Researcher: The target is a bacterial 8-oxo-dGTP diphosphatase.

Target sequence: MPSCEVTAIRVSCAIIEKSGKILAARRGPEMAMPLKWELPGGKIEAHESPQDCLKREIFEELNIQIRILDSLNHITYDYPDFTILLYPFICQIIKGKIQLAEHTAIRWLAPRDLKTLDWALADLLVIEAYCLGRENKNTKWKLKK

Starting binder sequence: RYYVRAYVNKRGRRVLVITDPDGDEHIEAFPPGFRFPGEGENFDLSALFDSLPDFDLPPGFDPSELSEDDFIFDFPAQ

Computed backbone of the complex, before any changes:
């Protein structure tokens, strides 16, 4: 039986930037889509904003505090059994050192390296949107070496 | 320079941390029951990286280029 809302599961995710790289986390073997890579985050509960959800989930999962700097358009993805509404936020770590609770790994990757990972399908759409937005900035002027 | 730390977290899980030249930490948390090769007395760095099946190394990291000064081991007394 679906929840009180029959349309979609709402999820926040964090694009955590540092040193020109973003953070990817590998899901645990007991999680749905086990061992796939994701942008860390979680399911938005009925009484919380997407931003409050994200701060809570990142602290619970990674033991860090983040500041939200911006958002991307939400992504809708239809899995066979359910639809996900994914709310991505661009973030910065303000406090703490990463300690994993349920994820099996983290990596810091430059945007050009992101597609080498085996991403969960919804998260891949966010990664692609993020990379396209970055390319549009670079297209305005050529990146010089 | 890359630096490597290995430790046991509060839940008894073995953790490997590779710090890249930017200072960013790449972390691998191993399943329950995993033990590092030579853990306790004769930790073997070569064996560690050779024994890790399907381990995704951080971009640009080459374990063969590390010296012993690049490793820190912090195992709690038990």
């Amino acid at each position: 039986m679906p929840s009180c809302e029959v349309t979609a599961i709402r999820v926040s995710c964090a694009i955590i930037e540092k040193s020109g790289k973003i953070l990817a986390a590998r899901r645990g073997p007991e999680m749905a889509m086990p061992l796939k890579w994701e942008l860390p985050g979680g399911k938005i509960e009925a009484h919380e904003s997407p931003q409050d959800c994200l701060k809570r989930e990142i602290f619970e999962e990674l033991n860090i505090q983040i500041r939200i700097l911006d958002s991307l358009n939400h992504i809708t993805y239809d899995y066979p059994d359910f639809t996900i509404l994914l709310y991505p936020f661009i973030c910065q770590i303000i406090k703490g050192k990463i300690q994993l609770a349920e994820h099996t790994a983290i990596r810091w990757l430059a945007p050009r390296d992101l597609k080498t990972l085996d991403w969960a399908l919804a998260d891949l759409l966010v990664i692609e949107a993020y990379c396209l937005g970055r390319e549009n900035k670079n297209t305005k002027w050529k990146l010089k070496k | 320079r890359y630096y490597v730390r290995a430790y046991v977290n509060k839940r008894g899980r073995r953790v490997l941390v590779i710090t890249d030249p930017d200072g960013d930490e790449h972390i691998e948390a191993f399943p329950p029951g995993f033990r590092f090769p030579g853990e306790g007395e004769n930790f073997d760095l070569s064996a560690l990286f050779d024994s890790l099946p399907d381990f995704d190394l951080p971009p640009g990291f080459d374990p063969s280029e590390l010296s012993e000064d690049d490793f820190i081991f912090d195992f709690p007394a038990q």

Modeller: All structures and binding changes here are computational predictions, not experimental observations.

Researcher: What happens when binder Asp24, in the third strand, goes to Gln?

Modeller: Predicted affinity is about the same. Asp24 forms salt bridges with target Lys18 and Lys21. Gln gives those up, but hydrogen-bonds to the Lys18 backbone and stays against Trp108, which may compensate. The starting design remains the baseline.

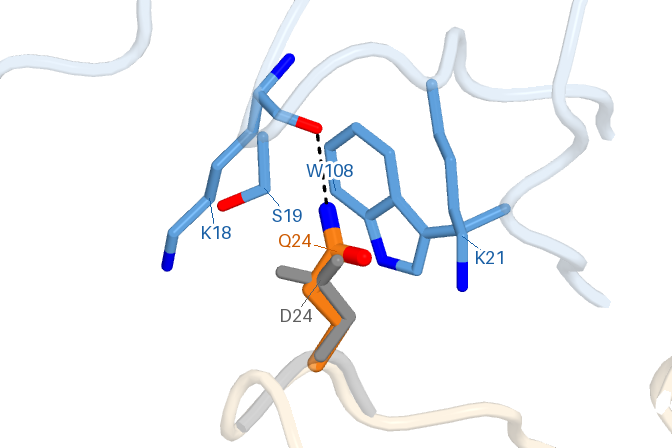
Binder Asp24 to Gln near Lys18, Ser19, Lys21 and Trp108, with the old side chain gray, the new one orange and target residues blue. Here and below, any dashes link polar atoms that lie close in one sampled model; only those that persist from model to model count as bonds in the text.

Researcher: And Gly23 to Asn with Glu28 to Ala, on that same binder strand?

Modeller: The modelled interaction gets much weaker. Glu28 pairs with target Arg26 and Arg107, whereas Ala only grazes Thr104 and Ala105. Position 23 hardly meets the target either way. The lost salt bridges may matter, but so may replacing a flexible glycine.

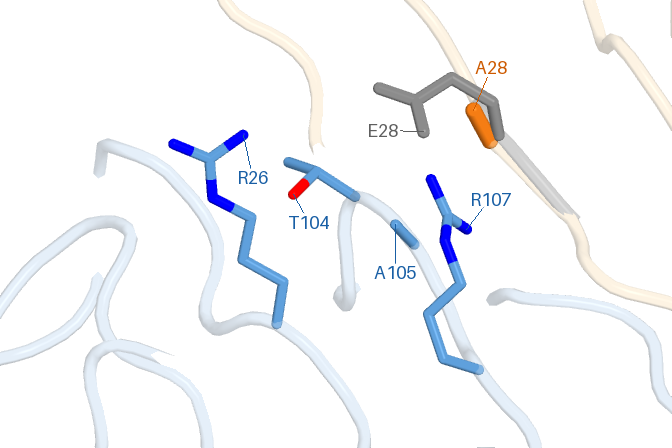
Binder Glu28 to Ala, with target Arg26, Thr104, Ala105 and Arg107.

Researcher: What about binder Glu28 to Arg, plus Asp56 to Thr in a loop?

Modeller: This is a far poorer predicted binder, with no reliable placement on the target. A positive charge facing the target's two arginines plausibly repels them, though Asp56, whose backbone bonds to target Arg107, changes too.

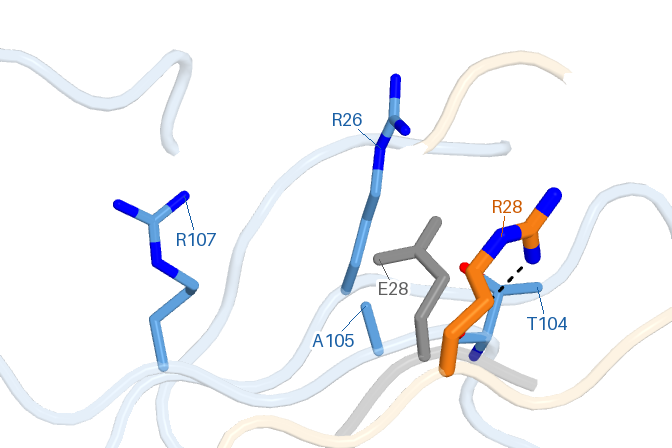
Binder Glu28 to Arg, with target Arg26, Thr104, Ala105 and Arg107.

Researcher: Suppose those positions change differently, Glu28 to Met and Asp56 to Asn?

Modeller: Predicted affinity is lower. Asn56 retains the backbone bond to target Arg107, but nonpolar Met cannot replace the salt bridges. Binder Glu25 and Ile27 also lose backbone bonds to the target, suggesting a less well seated strand.

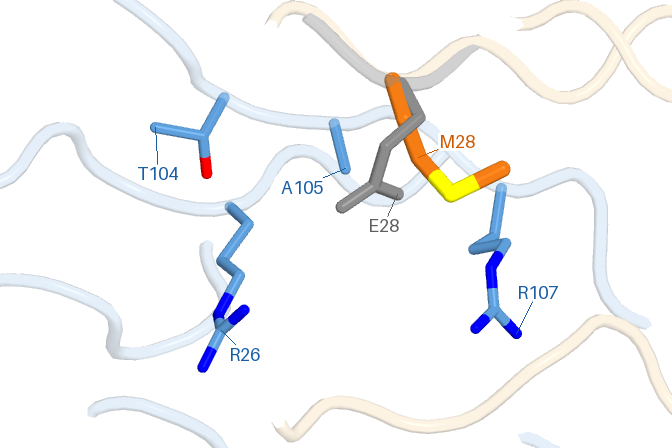
Binder Glu28 to Met beside target Arg26, Thr104, Ala105 and Arg107.

Researcher: How does Asp20 to Tyr fare, in the binder's second strand?

Modeller: The predicted effect is strongly negative, and the binding arrangement becomes uncertain. Asp20 makes a salt bridge with target Lys21, which a bulky, neutral ring cannot reproduce.

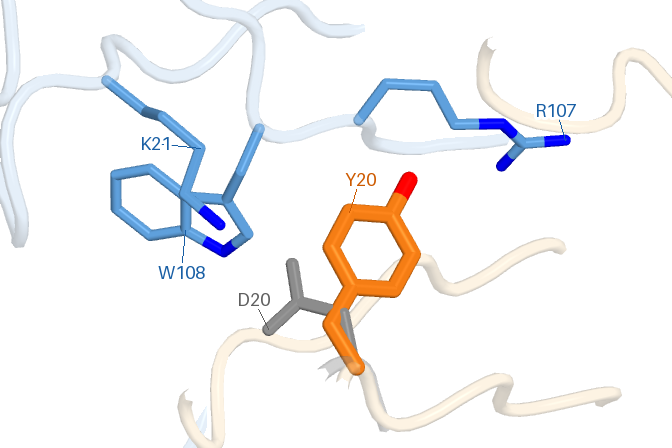
Binder Asp20 to Tyr, laid onto the earlier design's pose, with target Lys21, Arg107 and Trp108.

Researcher: What do His26 to Leu and Ile27 to Met do in the binder's third strand?

Modeller: They leave predicted affinity roughly unchanged. Like Ile, Met27 nestles against the target's hydrophobic Ile98, Leu100 and Ile106. Leu26 keeps contact with target Arg107 but not Trp108. Binder Tyr7 and Asn9 gain hydrogen bonds to the target's Leu100 backbone while the Asp20 salt bridge disappears, so gains and losses may cancel.

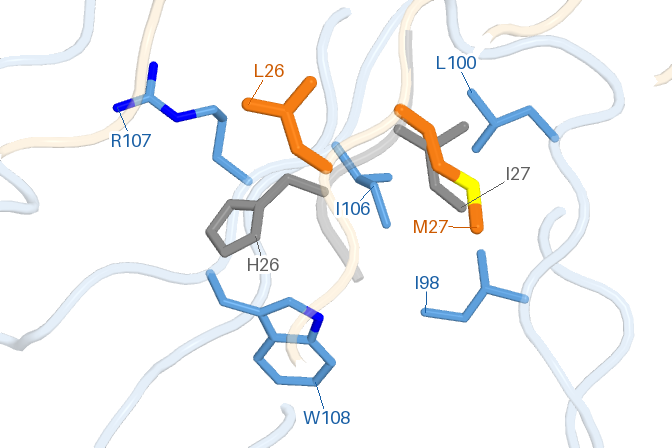
Binder His26 to Leu and Ile27 to Met, with target Ile98, Leu100, Ile106, Arg107 and Trp108.

Researcher: And binder His26 to Asn alone?

Modeller: That substitution is expected to enhance affinity. His rests against target Arg107 and Trp108. Asn keeps the Arg107 contact and hydrogen-bonds to the Trp108 backbone, while binder Asp24 gains a bond to target Ser19. A short amide seems well suited to reaching the main chain here. This mutant becomes the baseline.

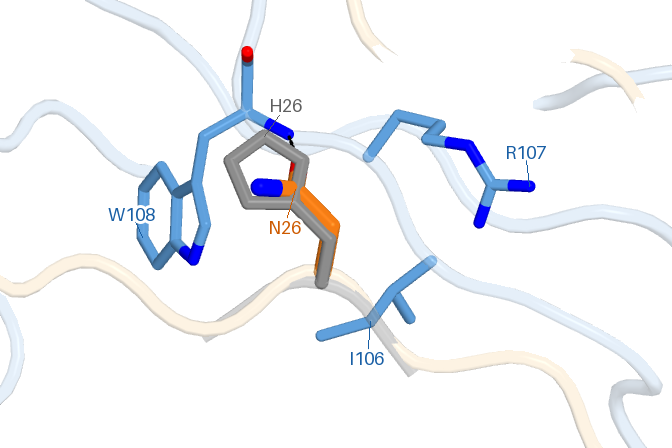
Binder His26 to Asn, with target Ile106, Arg107 and Trp108.

Researcher: On that baseline, what about its neighbour, Glu25 to Asp?

Modeller: The predicted effect is essentially neutral. The shorter acid loses the salt bridge to target Lys97 but preserves the backbone bond to Trp108. That charge pair appears dispensable.

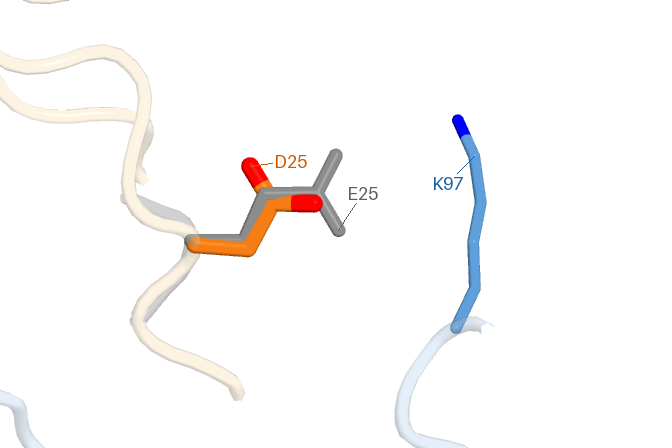
Binder Glu25 to Asp, with target Lys97.

Researcher: What follows from Asp24 to Phe, with Phe55 to Trp in a binder loop?

Modeller: The modelled interaction gets weaker. Phe24 lies against target Lys18, Ser19, Lys21 and Trp108, but forms none of Asp's salt bridges or its hydrogen bond. Binder Asp22 also loses its pairing with Lys21, and Trp55 makes no lasting contact. Since Gln24 is tolerated, lost polarity may matter more than lost charge, although Trp55 could contribute.

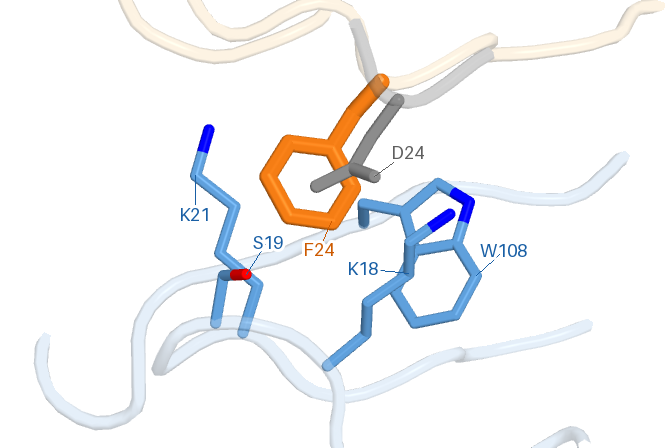
Binder Asp24 to Phe among target Lys18, Ser19, Lys21 and Trp108.

Researcher: How about binder Asp20 to Thr?

Modeller: Predicted affinity is much lower. The salt bridge to target Lys21 goes, and binder Asp22 and Asp24 lose touch with target Ser19. Thr is close to Asp in size, so bulk is an unlikely explanation; the carboxylate seems to be what counts.

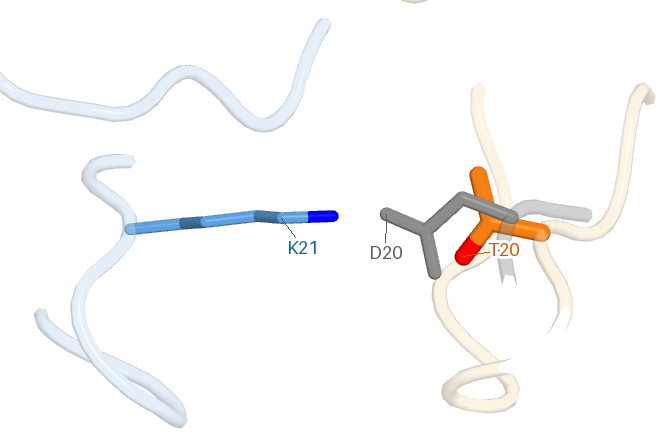
Binder Asp20 to Thr, with target Lys21.

Researcher: And Asp20 to Ser together with Glu25 to His?

Modeller: This pair is expected to reduce affinity sharply. Ser20 only brushes target Lys21, and His25 loses both the Lys97 salt bridge and the Trp108 backbone bond. The result fits the other Asp20 substitutions, though His25 may share responsibility.

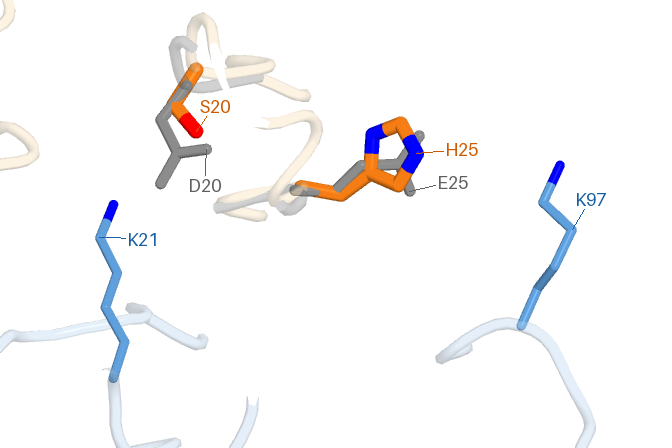
Binder Asp20 to Ser and Glu25 to His, with target Lys21 and Lys97.

Researcher: What does the binder make of Glu28 to Leu with Phe55 to Tyr?

Modeller: It becomes a poorer predicted binder. Leu28 makes only glancing contacts in place of the salt bridges to target Arg26 and Arg107, and Tyr55 merely skims the surface. A hydrocarbon side chain probably offers those arginines little.

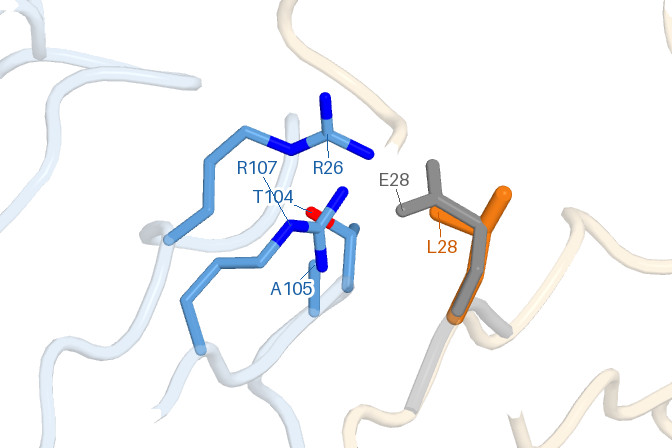
Binder Glu28 to Leu near target Arg26, Thr104, Ala105 and Arg107.

Researcher: What if binder Asn26 and Glu28 both go to Gln?

Modeller: The predicted effect is heavily negative, with no dependable bound structure. Lengthening residue 26 could spoil its bond to the target's Trp108 backbone, and Gln28 lacks the charge for salt bridges. Their effects cannot be separated.

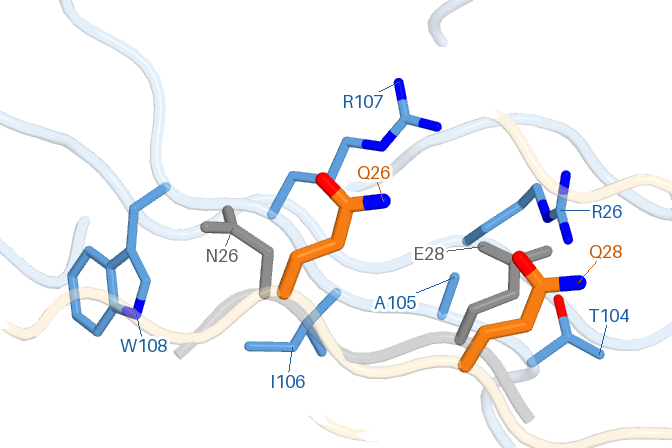
Binder Asn26 to Gln and Glu28 to Gln, with target Arg26, Ile106, Arg107 and Trp108.

Researcher: And Glu28 to Phe, with Ala47 to Asp in the binder's first helix?

Modeller: The modelled interaction is far weaker. Phe28 leans on target Ala105 and Arg107, but the salt bridges vanish, as does binder Ile27's backbone bond to Arg107. Residue 47 has no stable target contact in either form, so any effect there would probably be indirect.

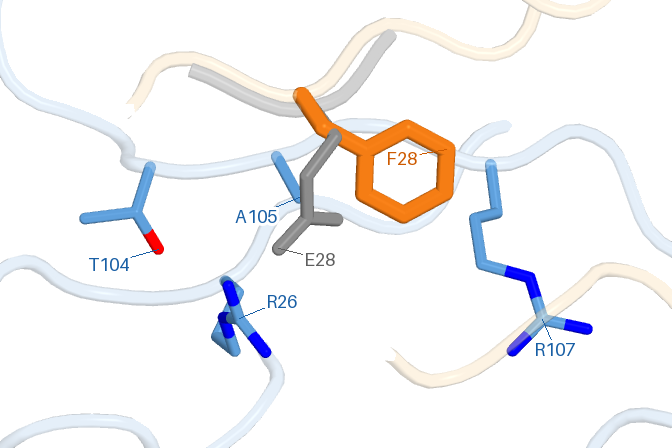
Binder Glu28 to Phe, with target Arg26, Thr104, Ala105 and Arg107.

Researcher: What about Glu28 to Thr by itself?

Modeller: Predicted affinity holds about level. Thr trades both salt bridges for a hydrogen bond to target Arg107, so negative charge is not essential here. Keeping a polar link to Arg107 may suffice, and Thr also suits strands. Because every other Glu28 substitution has a partner, those losses cannot be put down to the salt bridges alone. The baseline keeps Glu.

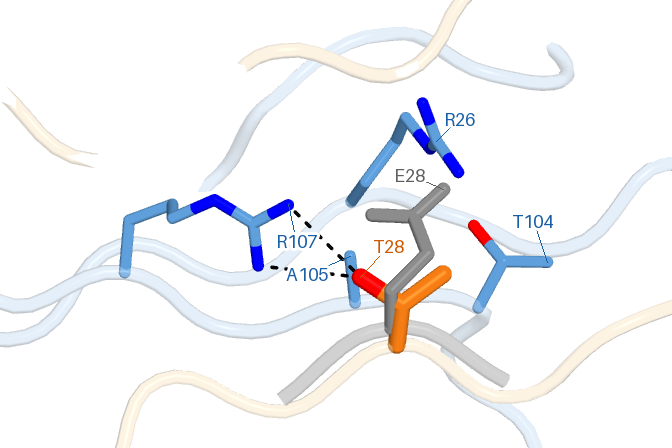
Binder Glu28 to Thr, with target Arg26, Thr104, Ala105 and Arg107.

Researcher: How does Arg11 to Val, in a binder loop, compare?

Modeller: It is about an equal predicted binder. Arg11 hydrogen-bonds to the backbone of target Ala101, while Val makes no persistent contact. That bond apparently adds little.

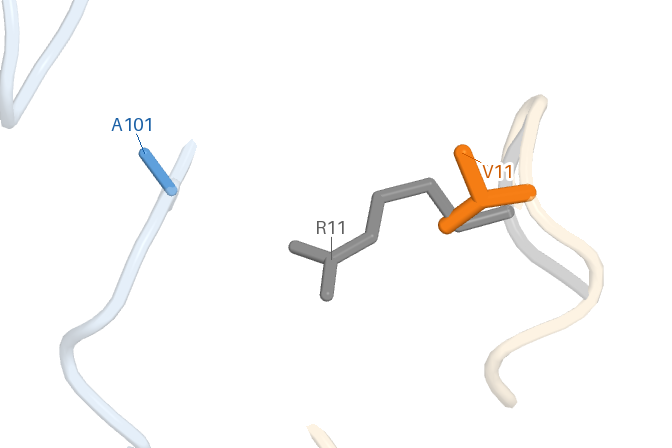
Binder Arg11 to Val, with target Ala101.

Researcher: And binder Phe55 to Tyr on its own?

Modeller: The modelled interaction hardly changes. Phe only grazes target Arg107, whereas Tyr presses against it and adds a hydrogen bond; the contacts don't explain why this brings no gain. The result does point to Leu28 as the likelier liability when those two are combined.

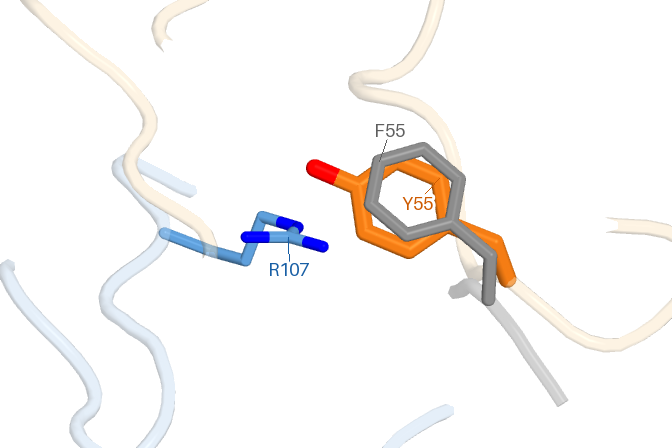
Binder Phe55 to Tyr beside target Arg107.

Researcher: What about Ala29 to Arg in the binder's third strand, with Asp56 to Val?

Modeller: Predicted affinity is higher. Arg29 keeps the backbone pairing with target Thr104 and adds hydrogen bonds to the backbones of Leu100, Ala101 and His103, while binder Arg11 releases Ala101. A long side chain with several donors plausibly suits that loop's carbonyls. Val56 exchanges the salt bridge Asp makes with target Arg26 in this baseline for nonpolar contact with Trp37, retaining its backbone bond to Arg107. Either substitution or both could be responsible, and both are carried forward.

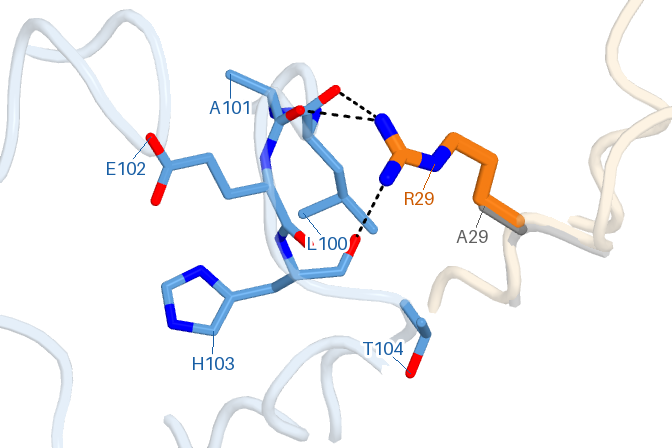
Binder Ala29 to Arg, with target Leu100, Ala101, Glu102, His103 and Thr104.

Researcher: Which design is best overall?

Modeller: The one combining His26 to Asn, Ala29 to Arg and Asp56 to Val. Its predicted affinity is far higher than the starting design's, and its interface is modelled with confidence.

Final binder sequence: RYYVRAYVNKRGRRVLVITDPDGDENIERFPPGFRFPGEGENFDLSALFDSLPDFVLPPGFDPSELSEDDFIFDFPAQ

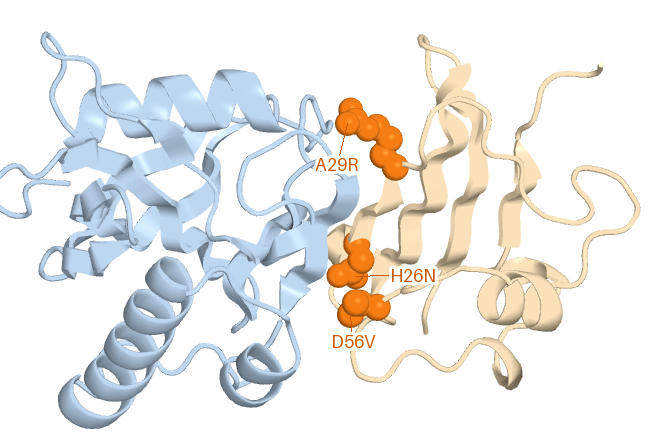
The final complex, with the target pale blue, the binder pale orange and the side chains that differ from the start as orange spheres.

Researcher: So what does this target want from a binder?

Modeller: The predictions favor a binder strand paired with the target's strand at Thr104 and Ile106, with hydrophobic Ile or Met at binder position 27 against target Ile98, Leu100 and Ile106. Facing the target's Lys18 and Lys21, they favor an acidic cluster: above all Asp20, supported by Asp22 and by Asp or Gln at 24.

They also favor side chains that hydrogen-bond to the target's backbone, namely Asn26 and, in combination with Val56 against target Trp37, Arg29. Binder position 28 does best with Glu or Thr engaging target Arg107, while Arg11 and the length of the acid at 25 matter little.

Avoid replacing Asp20. Be wary too of an aromatic ring at 24, His at 25, Gln at 26, and nonpolar residues, Arg or Gln at 28, though the evidence against these comes only from double mutants.